Interviewer: The target is a bacterial OmpA-like domain-containing protein, possibly just one domain of it, and the site is a largely helical patch. The target sequence is: MAVDANGCPLVEEIRAELVLEGVTFASGKAELKSESFAVLDRVATSLIAWPLVEIEIQGHTDSTGGAEMNRQLSARRAEAVRDYLMLKGVAGHRMTAVGYGEDDPIANNNTREGRAMNRRVALVRMDKTE

The starting design, a 64-residue minibinder, is: SEEQEKQEKLMEAAYKVFLAFKKLVEKAKDNPKLRKKLKKSYEKVAKKFEKQGIPIGPPELLKQ

Folding the sequences together gives this model.
């Protein structure tokens, strides 16, 4: 993950999905744990420094449980991230929160490690960069 | 560090306040007088957090 001199994500440099390492929730919950604040503070700082960048905040789950429940949980988790970034001063219209549930895995759901990788919050740039 | 723990607790409190006001504003979406009161209350709380070094922005529905 590209960062500036302060360790803040370089949101201008996002070319593909950026997985937010360190964003955590209690099991089955959408409320951010305070361990998440450090990485989200850095994301907010970067978004403020690059005011034309717009992002989709994507929640993802593993394949455990019901698909509709996972979609709803992931949507609420993405919204929680958007809410925290708004608290830090990022304009809400720059961010769209979307729950993907289990529908976009990046690893094998049949392994513990793959499920852990699939349980993630990711950022994707939505503004056009040609 | 003791200062880091203090700031983390303040941010956690600020986040909880933000979420509480967001829920109240959503419930008051059909009550403009109540939303105006909620905006004033949030501004007072936000001022207290700002004095402690934690500037915070309002929930989306209070920006009007």
């Amino acid at each position: 993950m590209a960062v500036d001199a302060n360790g803040c994500p370089l949101v201008e440099e996002i070319r593909a999905e950026l997985v937010l390492e360190g964003v955590t929730f209690a099991s089955g919950k959408a409320e951010l744990k305070s361990e998440s604040f450090a990485v989200l503070d850095r994301v907010a700082t970067s978004l403020i420094a690059w005011p034309l960048v717009e992002i989709e905040i994507q929640g993802h789950t593993d394949s455990t449980g019901g698909a509709e429940m996972n979609r709803q949980l992931s949507a609420r988790r993405a919204e929680a991230v958007r809410d925290y970034l708004m608290l830090k001063g990022v304009a809400g219209h720059r961010m769209t929160a979307v729950g993907y549930g289990e529908d976009d895995p990046i690893a094998n759901n049949n392994t513990r490690e793959g499920r852990a990788m699939n349980r993630r919050v990711a950022l994707v740039r939505m503004d056009k960069t040609e | 560090s003791e200062e880091q723990e203090k700031q983390e607790k303040l941010m956690e409190a600020a986040y909880k306040v933000f979420l509480a006001f967001k829920k109240l504003v959503e419930k008051a979406k059909d009550n403009p007088k109540l939303r105006k009161k909620l905006k004033k209350s949030y501004e007072k709380v936000a001022k207290k957090f700002e004095k402690q070094g934690i500037p915070i922005g309002p929930p989306e529905l209070l920006k009007q």

How do they meet?

Designer: Everything said here about structures and binding comes from computational prediction, not measurement. On the binder's first helix, M11, Y15 and F18 cover a mostly hydrophobic surface including the target's L32, F37, Y84, M86 and L87. From a binder loop, I56 rests on target L87, and G57 hydrogen bonds to it, backbone to backbone. Salt bridges join binder K22 to target E79 and D83, and binder E60 to target R82.

Interviewer: The first candidate is E12M. This first-helix glutamate only grazes target S34 and F37. What happens?

Designer: Predicted binding is greatly improved, making this the current lead. M12 lies against target K33, S34 and F37, and its flexible, nonpolar chain probably suits that aromatic ring better than a carboxylate does. Binder Y15 also trades its contact with target F37 for one with D83 and a hydrogen bond to the A80 backbone.

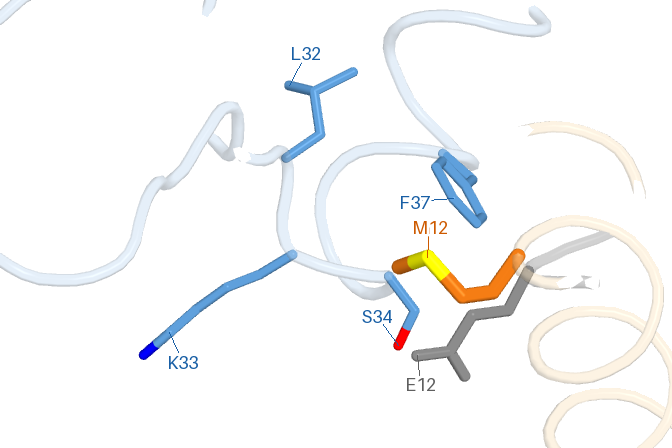
E12M beside target K33, S34 and F37, with the old side chain gray, the new one orange and target residues blue. Throughout, dashed lines are the polar contacts of just the one model drawn; the text counts only contacts that most of the models share.

Interviewer: What about Y15F? Besides that hydrogen bond, the tyrosine touches target L32, D83, Y84 and L87.

Designer: It comes out ahead in the prediction and is kept. F15 gives up the hydrogen bond but retains the other contacts. The ring seems to be what counts, and the hydroxyl may not repay the cost of leaving water.

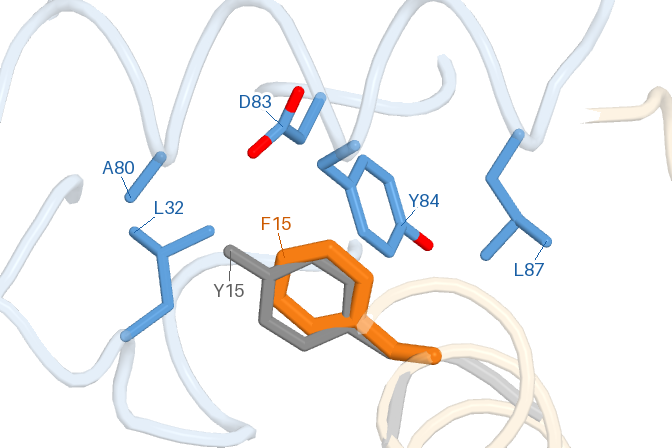
Y15F among target L32, A80, D83, Y84 and L87.

Interviewer: And M11N, where the methionine rests on target F37, Y84 and L87?

Designer: Predicted binding is reduced, so M11 stays. The asparagine keeps target F37 and hydrogen bonds to K88, but leaves Y84 and L87, while binder E60 loses its salt bridge. In this setting, the polar contact apparently fails to cover those losses.

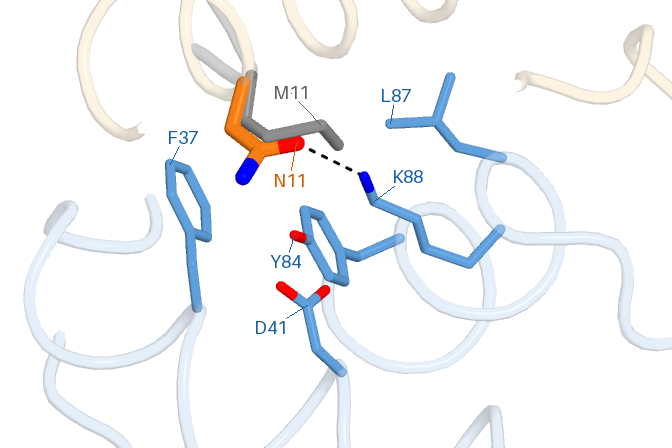
M11N with target F37, Y84, L87 and K88.

Interviewer: Next come K16D, K22A and E60K together. K16 has no stable contact, K22 pairs with target E79 and D83, and E60 pairs with R82 and touches M86.

Designer: The set is predicted to be severely damaging and is dropped. The binder cannot be placed reliably, so its new contacts are unknown. Removing the salt bridges and setting a lysine near target R82 are plausible causes, though no edit is isolated.

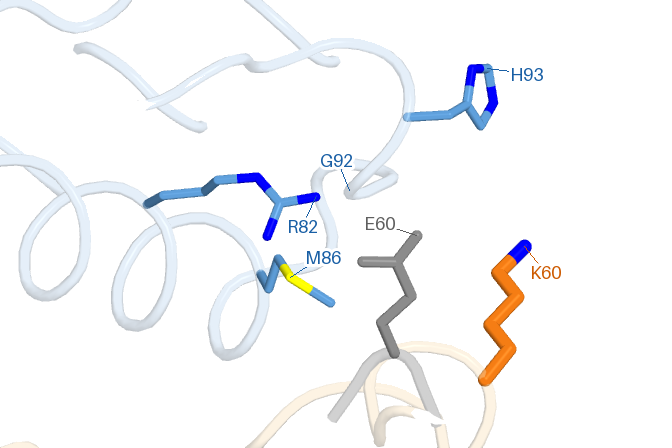
E60K laid onto the earlier design's pose, near target R82 and M86.

Interviewer: How about M12D, F15M, K22A and I56F? M12 sits on target S34 and F37, F15 among L32, D83, Y84 and L87, K22 by the acidic pair, and I56 on L87.

Designer: This candidate falls far behind in the prediction, with no dependable binding arrangement. A charge beside target F37, a missing ring, lost salt bridges or extra bulk in the loop could each contribute.

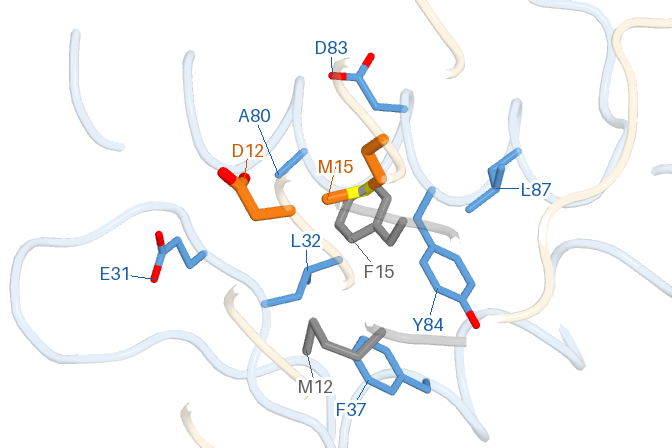
F15M and M12D with target L32, F37, D83, Y84 and L87.

Interviewer: V45H changes a second-helix valine that makes no lasting contact with the target. Does it matter?

Designer: Predicted binding is essentially unchanged, and the current lead stands. The histidine does not engage the target either, which is probably why.

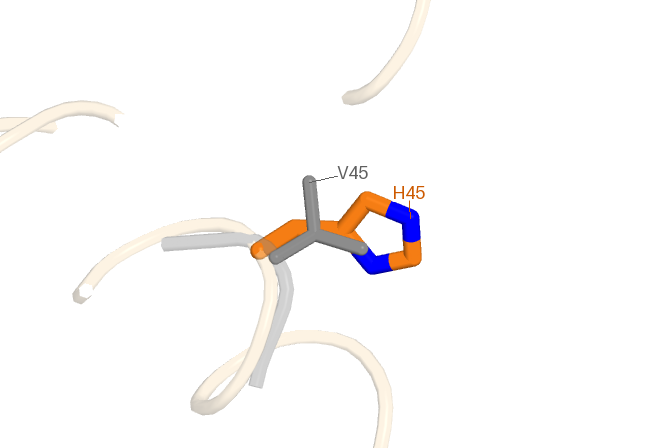
V45H, with no target residue close enough to draw.

Interviewer: Take E3A, E8Q and G57A. On the first helix, E3 has no regular partner and E8 brushes target S34 and F37. G57 makes the loop's backbone bond to target L87.

Designer: Together they are predicted to be advantageous, and all are carried forward. A3 remains unengaged, Q8 skims target S34, E35 and F37, and A57 keeps the bond. Binder E26 also no longer sits near the like-charged target E79. Less negative charge near an acidic surface may help, as may a stiffer loop, but the credit cannot be divided.

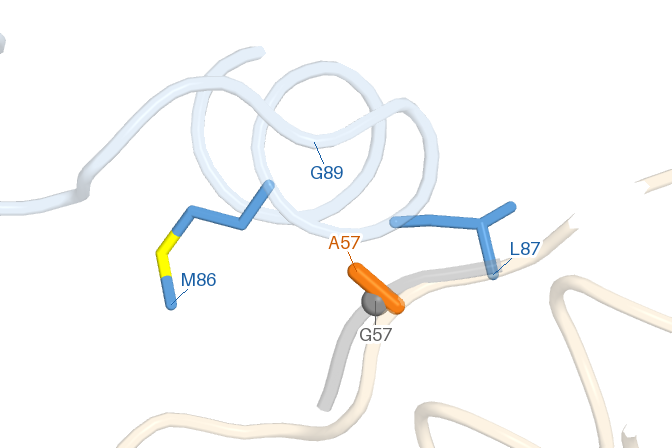
G57A beside target M86, L87 and G89.

Interviewer: What of M11R, Y42F and P55E? M11 now touches target F37 and Y84, while Y42 in the second helix and P55 in the loop just reach L87.

Designer: The candidate comes out behind in the prediction and is set aside. R11 keeps target F37 and forms a salt bridge with D41, but loses Y84. F42 has no stable contact, E55 grazes target L87 and K88, and binder E60 comes off M86. The new salt bridge may be worth less than the lost packing.

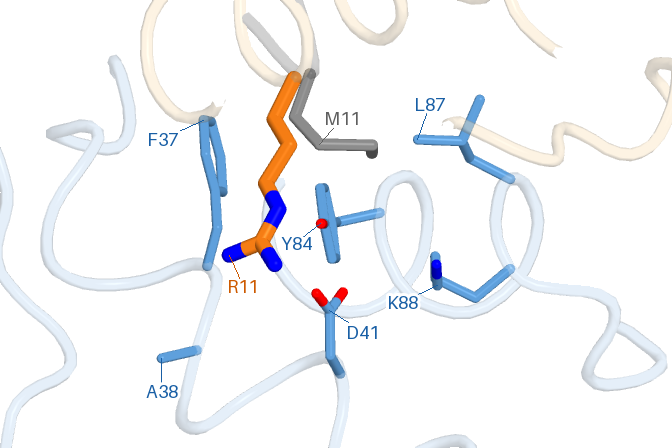
M11R with target F37, D41, Y84 and K88.

Interviewer: And M11Q with N31D, P32K and L34K? Of the old residues, only M11 steadily touches the target. The others lie around the start of the second helix.

Designer: These are predicted to be tolerated, without displacing the current lead. Q11 holds target F37 but not Y84, the other new residues stay off the interface, and binder K22 loses its bridge to target E79. The contacts don't explain why those losses cost so little.

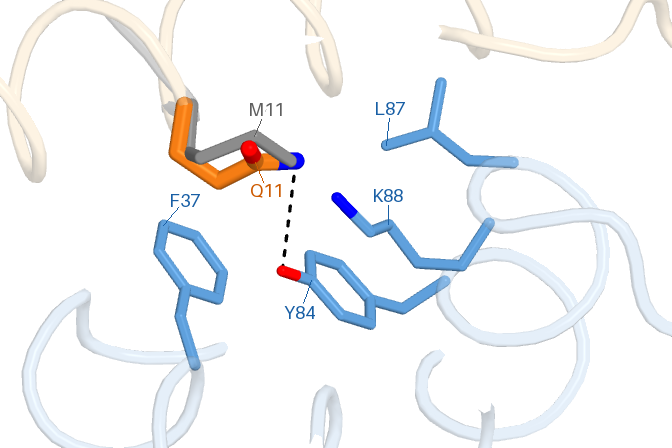
M11Q with target F37, Y84, L87 and K88.

Interviewer: Consider F15H, L19F, P55E and I56F. F15 occupies its patch by target L32 and Y84, first-helix L19 leans on D83, and P55 and I56 meet L87, the proline only lightly.

Designer: Predicted binding is sharply reduced, and no trustworthy pose emerges. Histidine may be too polar for that patch, and the added phenylalanines may crowd the interface. None of these edits is kept.

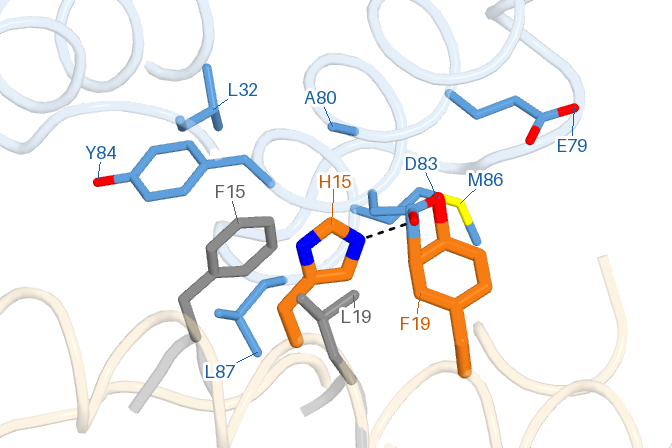
F15H and L19F near target L32, D83, Y84 and L87.

Interviewer: What happens with M11D, K16R, F18R and E60Y? K16 is unengaged, but M11 covers target F37 and Y84, F18 lies on D83, M86 and L87, and E60 meets R82 and M86.

Designer: They land far behind the current lead in the prediction, leaving the binder's placement uncertain. Burying charges against hydrophobic residues is probably costly, and tyrosine cannot replace a salt bridge.

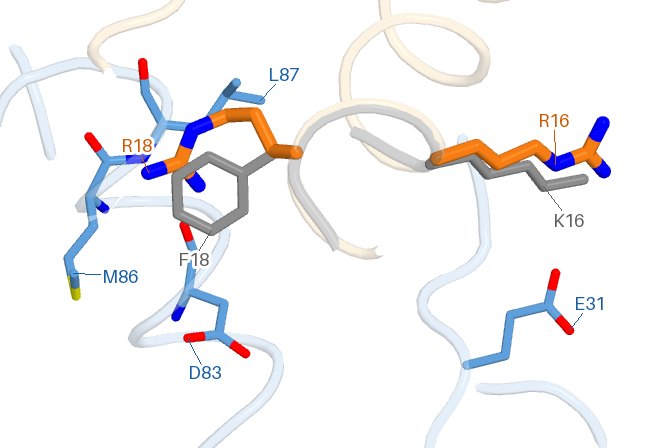
F18R and K16R laid onto the earlier design's pose, with target E31, D83, M86 and L87.

Interviewer: Now M11H, A14F, F15V and F18Y. A14 just reaches target L87, and its neighbors on the first helix span the surface from F37 to M86.

Designer: The combination is predicted to be highly damaging and is discarded. Without a credible pose, I can only suggest that F14 lacks room, V15 leaves a gap, or H11 and Y18 bring polar groups that find no partners.

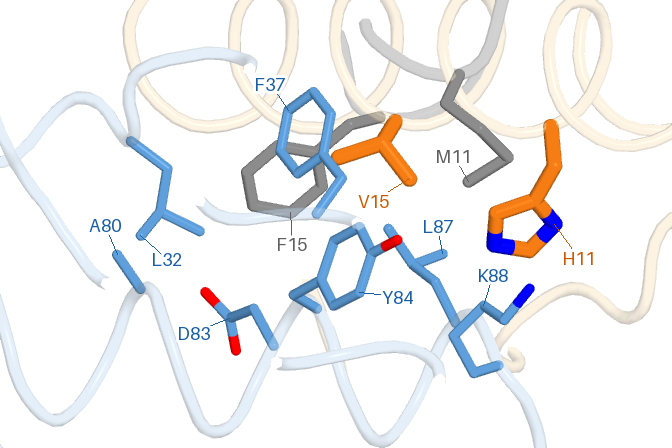
F15V and M11H with target L32, F37, Y84 and L87.

Interviewer: What does P32K do alone, given that this proline has no steady partner on the target?

Designer: It comes out about level in the prediction and is not adopted. The lysine also stays off the interface, suggesting that this end of the second helix contributes little to recognition.

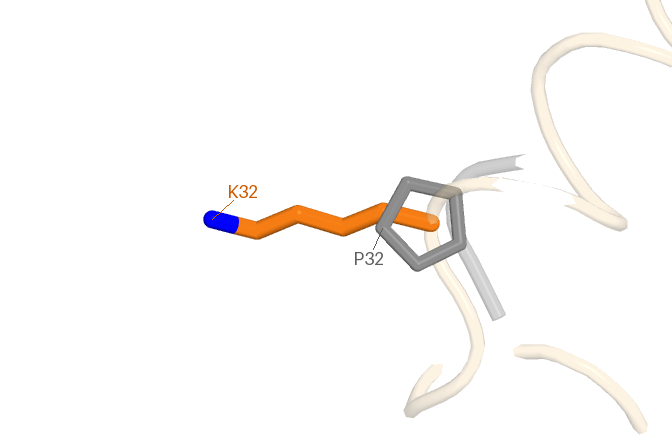
P32K, with no target residue near enough to show.

Interviewer: And Q8F, where the glutamine lightly touches target S34, E35 and F37?

Designer: Predicted binding is greatly reduced, so Q8 remains. No reliable pose is available to explain it. Perhaps a large, rigid ring cannot fit at this mostly polar edge.

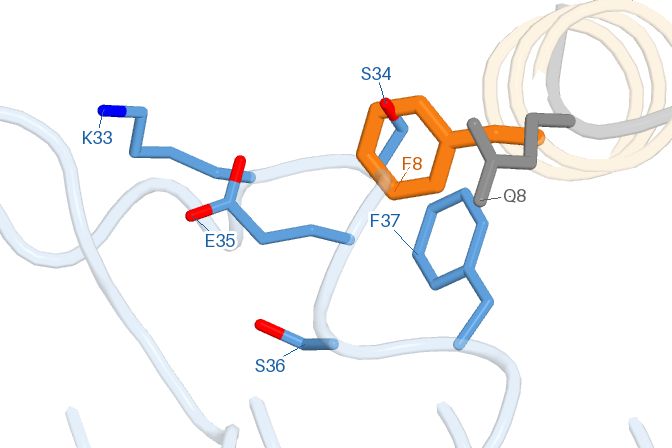
Q8F laid onto the earlier design's pose, near target S34, E35 and F37.

Interviewer: Suppose that same glutamine becomes threonine, Q8T?

Designer: That is predicted to be tolerated, with no clear gain, and the current lead holds. T8 settles against target S34, so a small polar residue appears to fit this edge about as well.

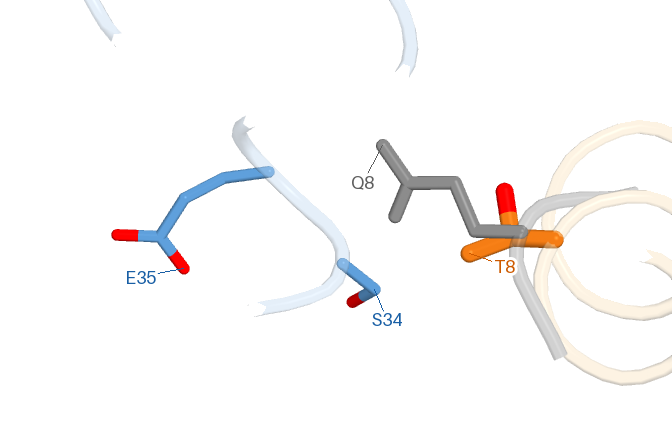
Q8T beside target S34 and E35.

Interviewer: How about K9R, M11N, N31D and K63Q? M11 rests on target F37 and Y84. K9 in the first helix and the loop residues N31 and K63 have no consistent contacts.

Designer: Predicted binding is improved, and this becomes the current lead. N11 touches target F37 and hydrogen bonds to both D41 and K88. R9 and D31 remain unengaged, Q63 grazes target M86, and binder A14 now sits against L87. M11N alone comes out behind on the earlier lead, where it lacks the D41 bond. Asparagine may therefore pay off when its amide is more fully paired, although the accompanying edits and the changed background prevent crediting it alone.

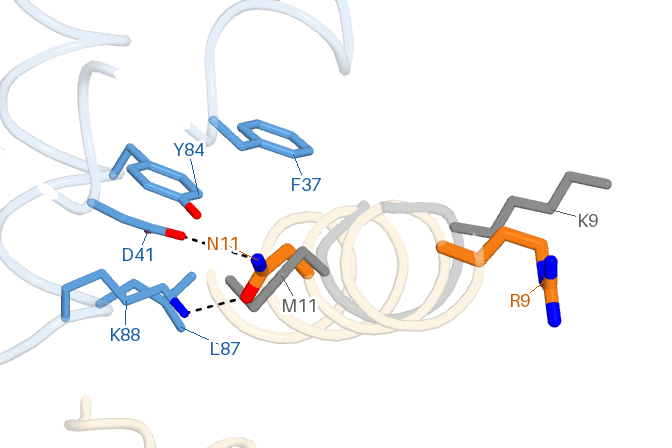
M11N and K9R with target F37, D41 and K88.

Interviewer: What does V45H do in this background, where the valine still lacks a stable target contact?

Designer: Again predicted binding is about unchanged, and the edit is not kept. H45 finds no steady partner, consistent with a position outside the interface.

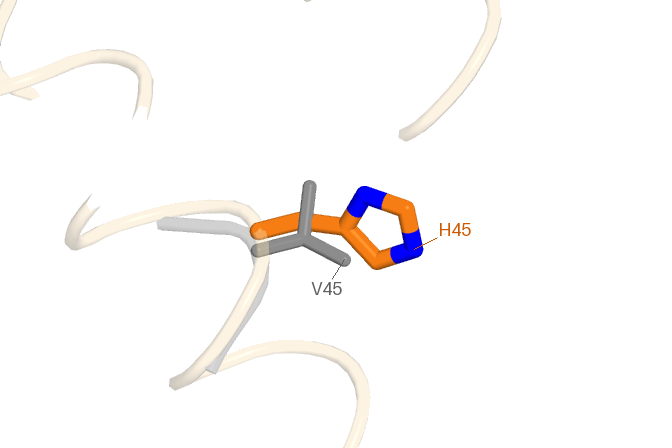
V45H, with no target residue within drawing distance.

Interviewer: Which design is best overall?

Designer: The one carrying E3A, E8Q, K9R, M11N, E12M, Y15F, N31D, G57A and K63Q. It comes out far ahead of the start in the prediction, with a confidently modelled interface. Its sequence is: SEAQEKQQRLNMAAFKVFLAFKKLVEKAKDDPKLRKKLKKSYEKVAKKFEKQGIPIAPPELLQQ

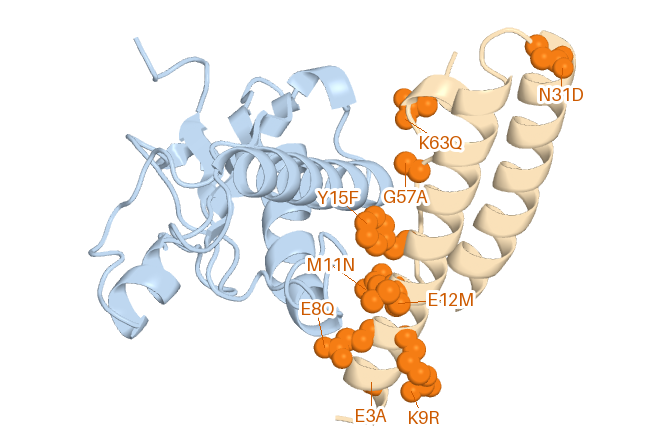
The final complex, with the target pale blue, the binder pale orange and side chains that differ from the start as orange spheres.

Interviewer: So what does this target want from a binder?

Designer: The predictions favor a hydrophobic helix face with polar partners around it. The clearest evidence supports methionine at binder position 12, against target S34 and F37, and phenylalanine at 15, among L32, F37, D83, Y84 and L87. Binder A14, F18 and I56 gather around target L87, which also takes a backbone hydrogen bond from A57, while binder L19 covers target D83.

At the rim, the favored design pairs binder K22 with target E79 and D83, and binder E60 with target R82. Position 11 depends on context, taking methionine, or asparagine where it reaches both target D41 and K88. Position 8 suits a modest polar residue such as glutamine or threonine.

The predictions argue against phenylalanine at 8. Less certainly, since those edits come in groups, they also argue against putting charges on the hydrophobic face, crowding it, replacing F15 or removing the flanking salt bridges.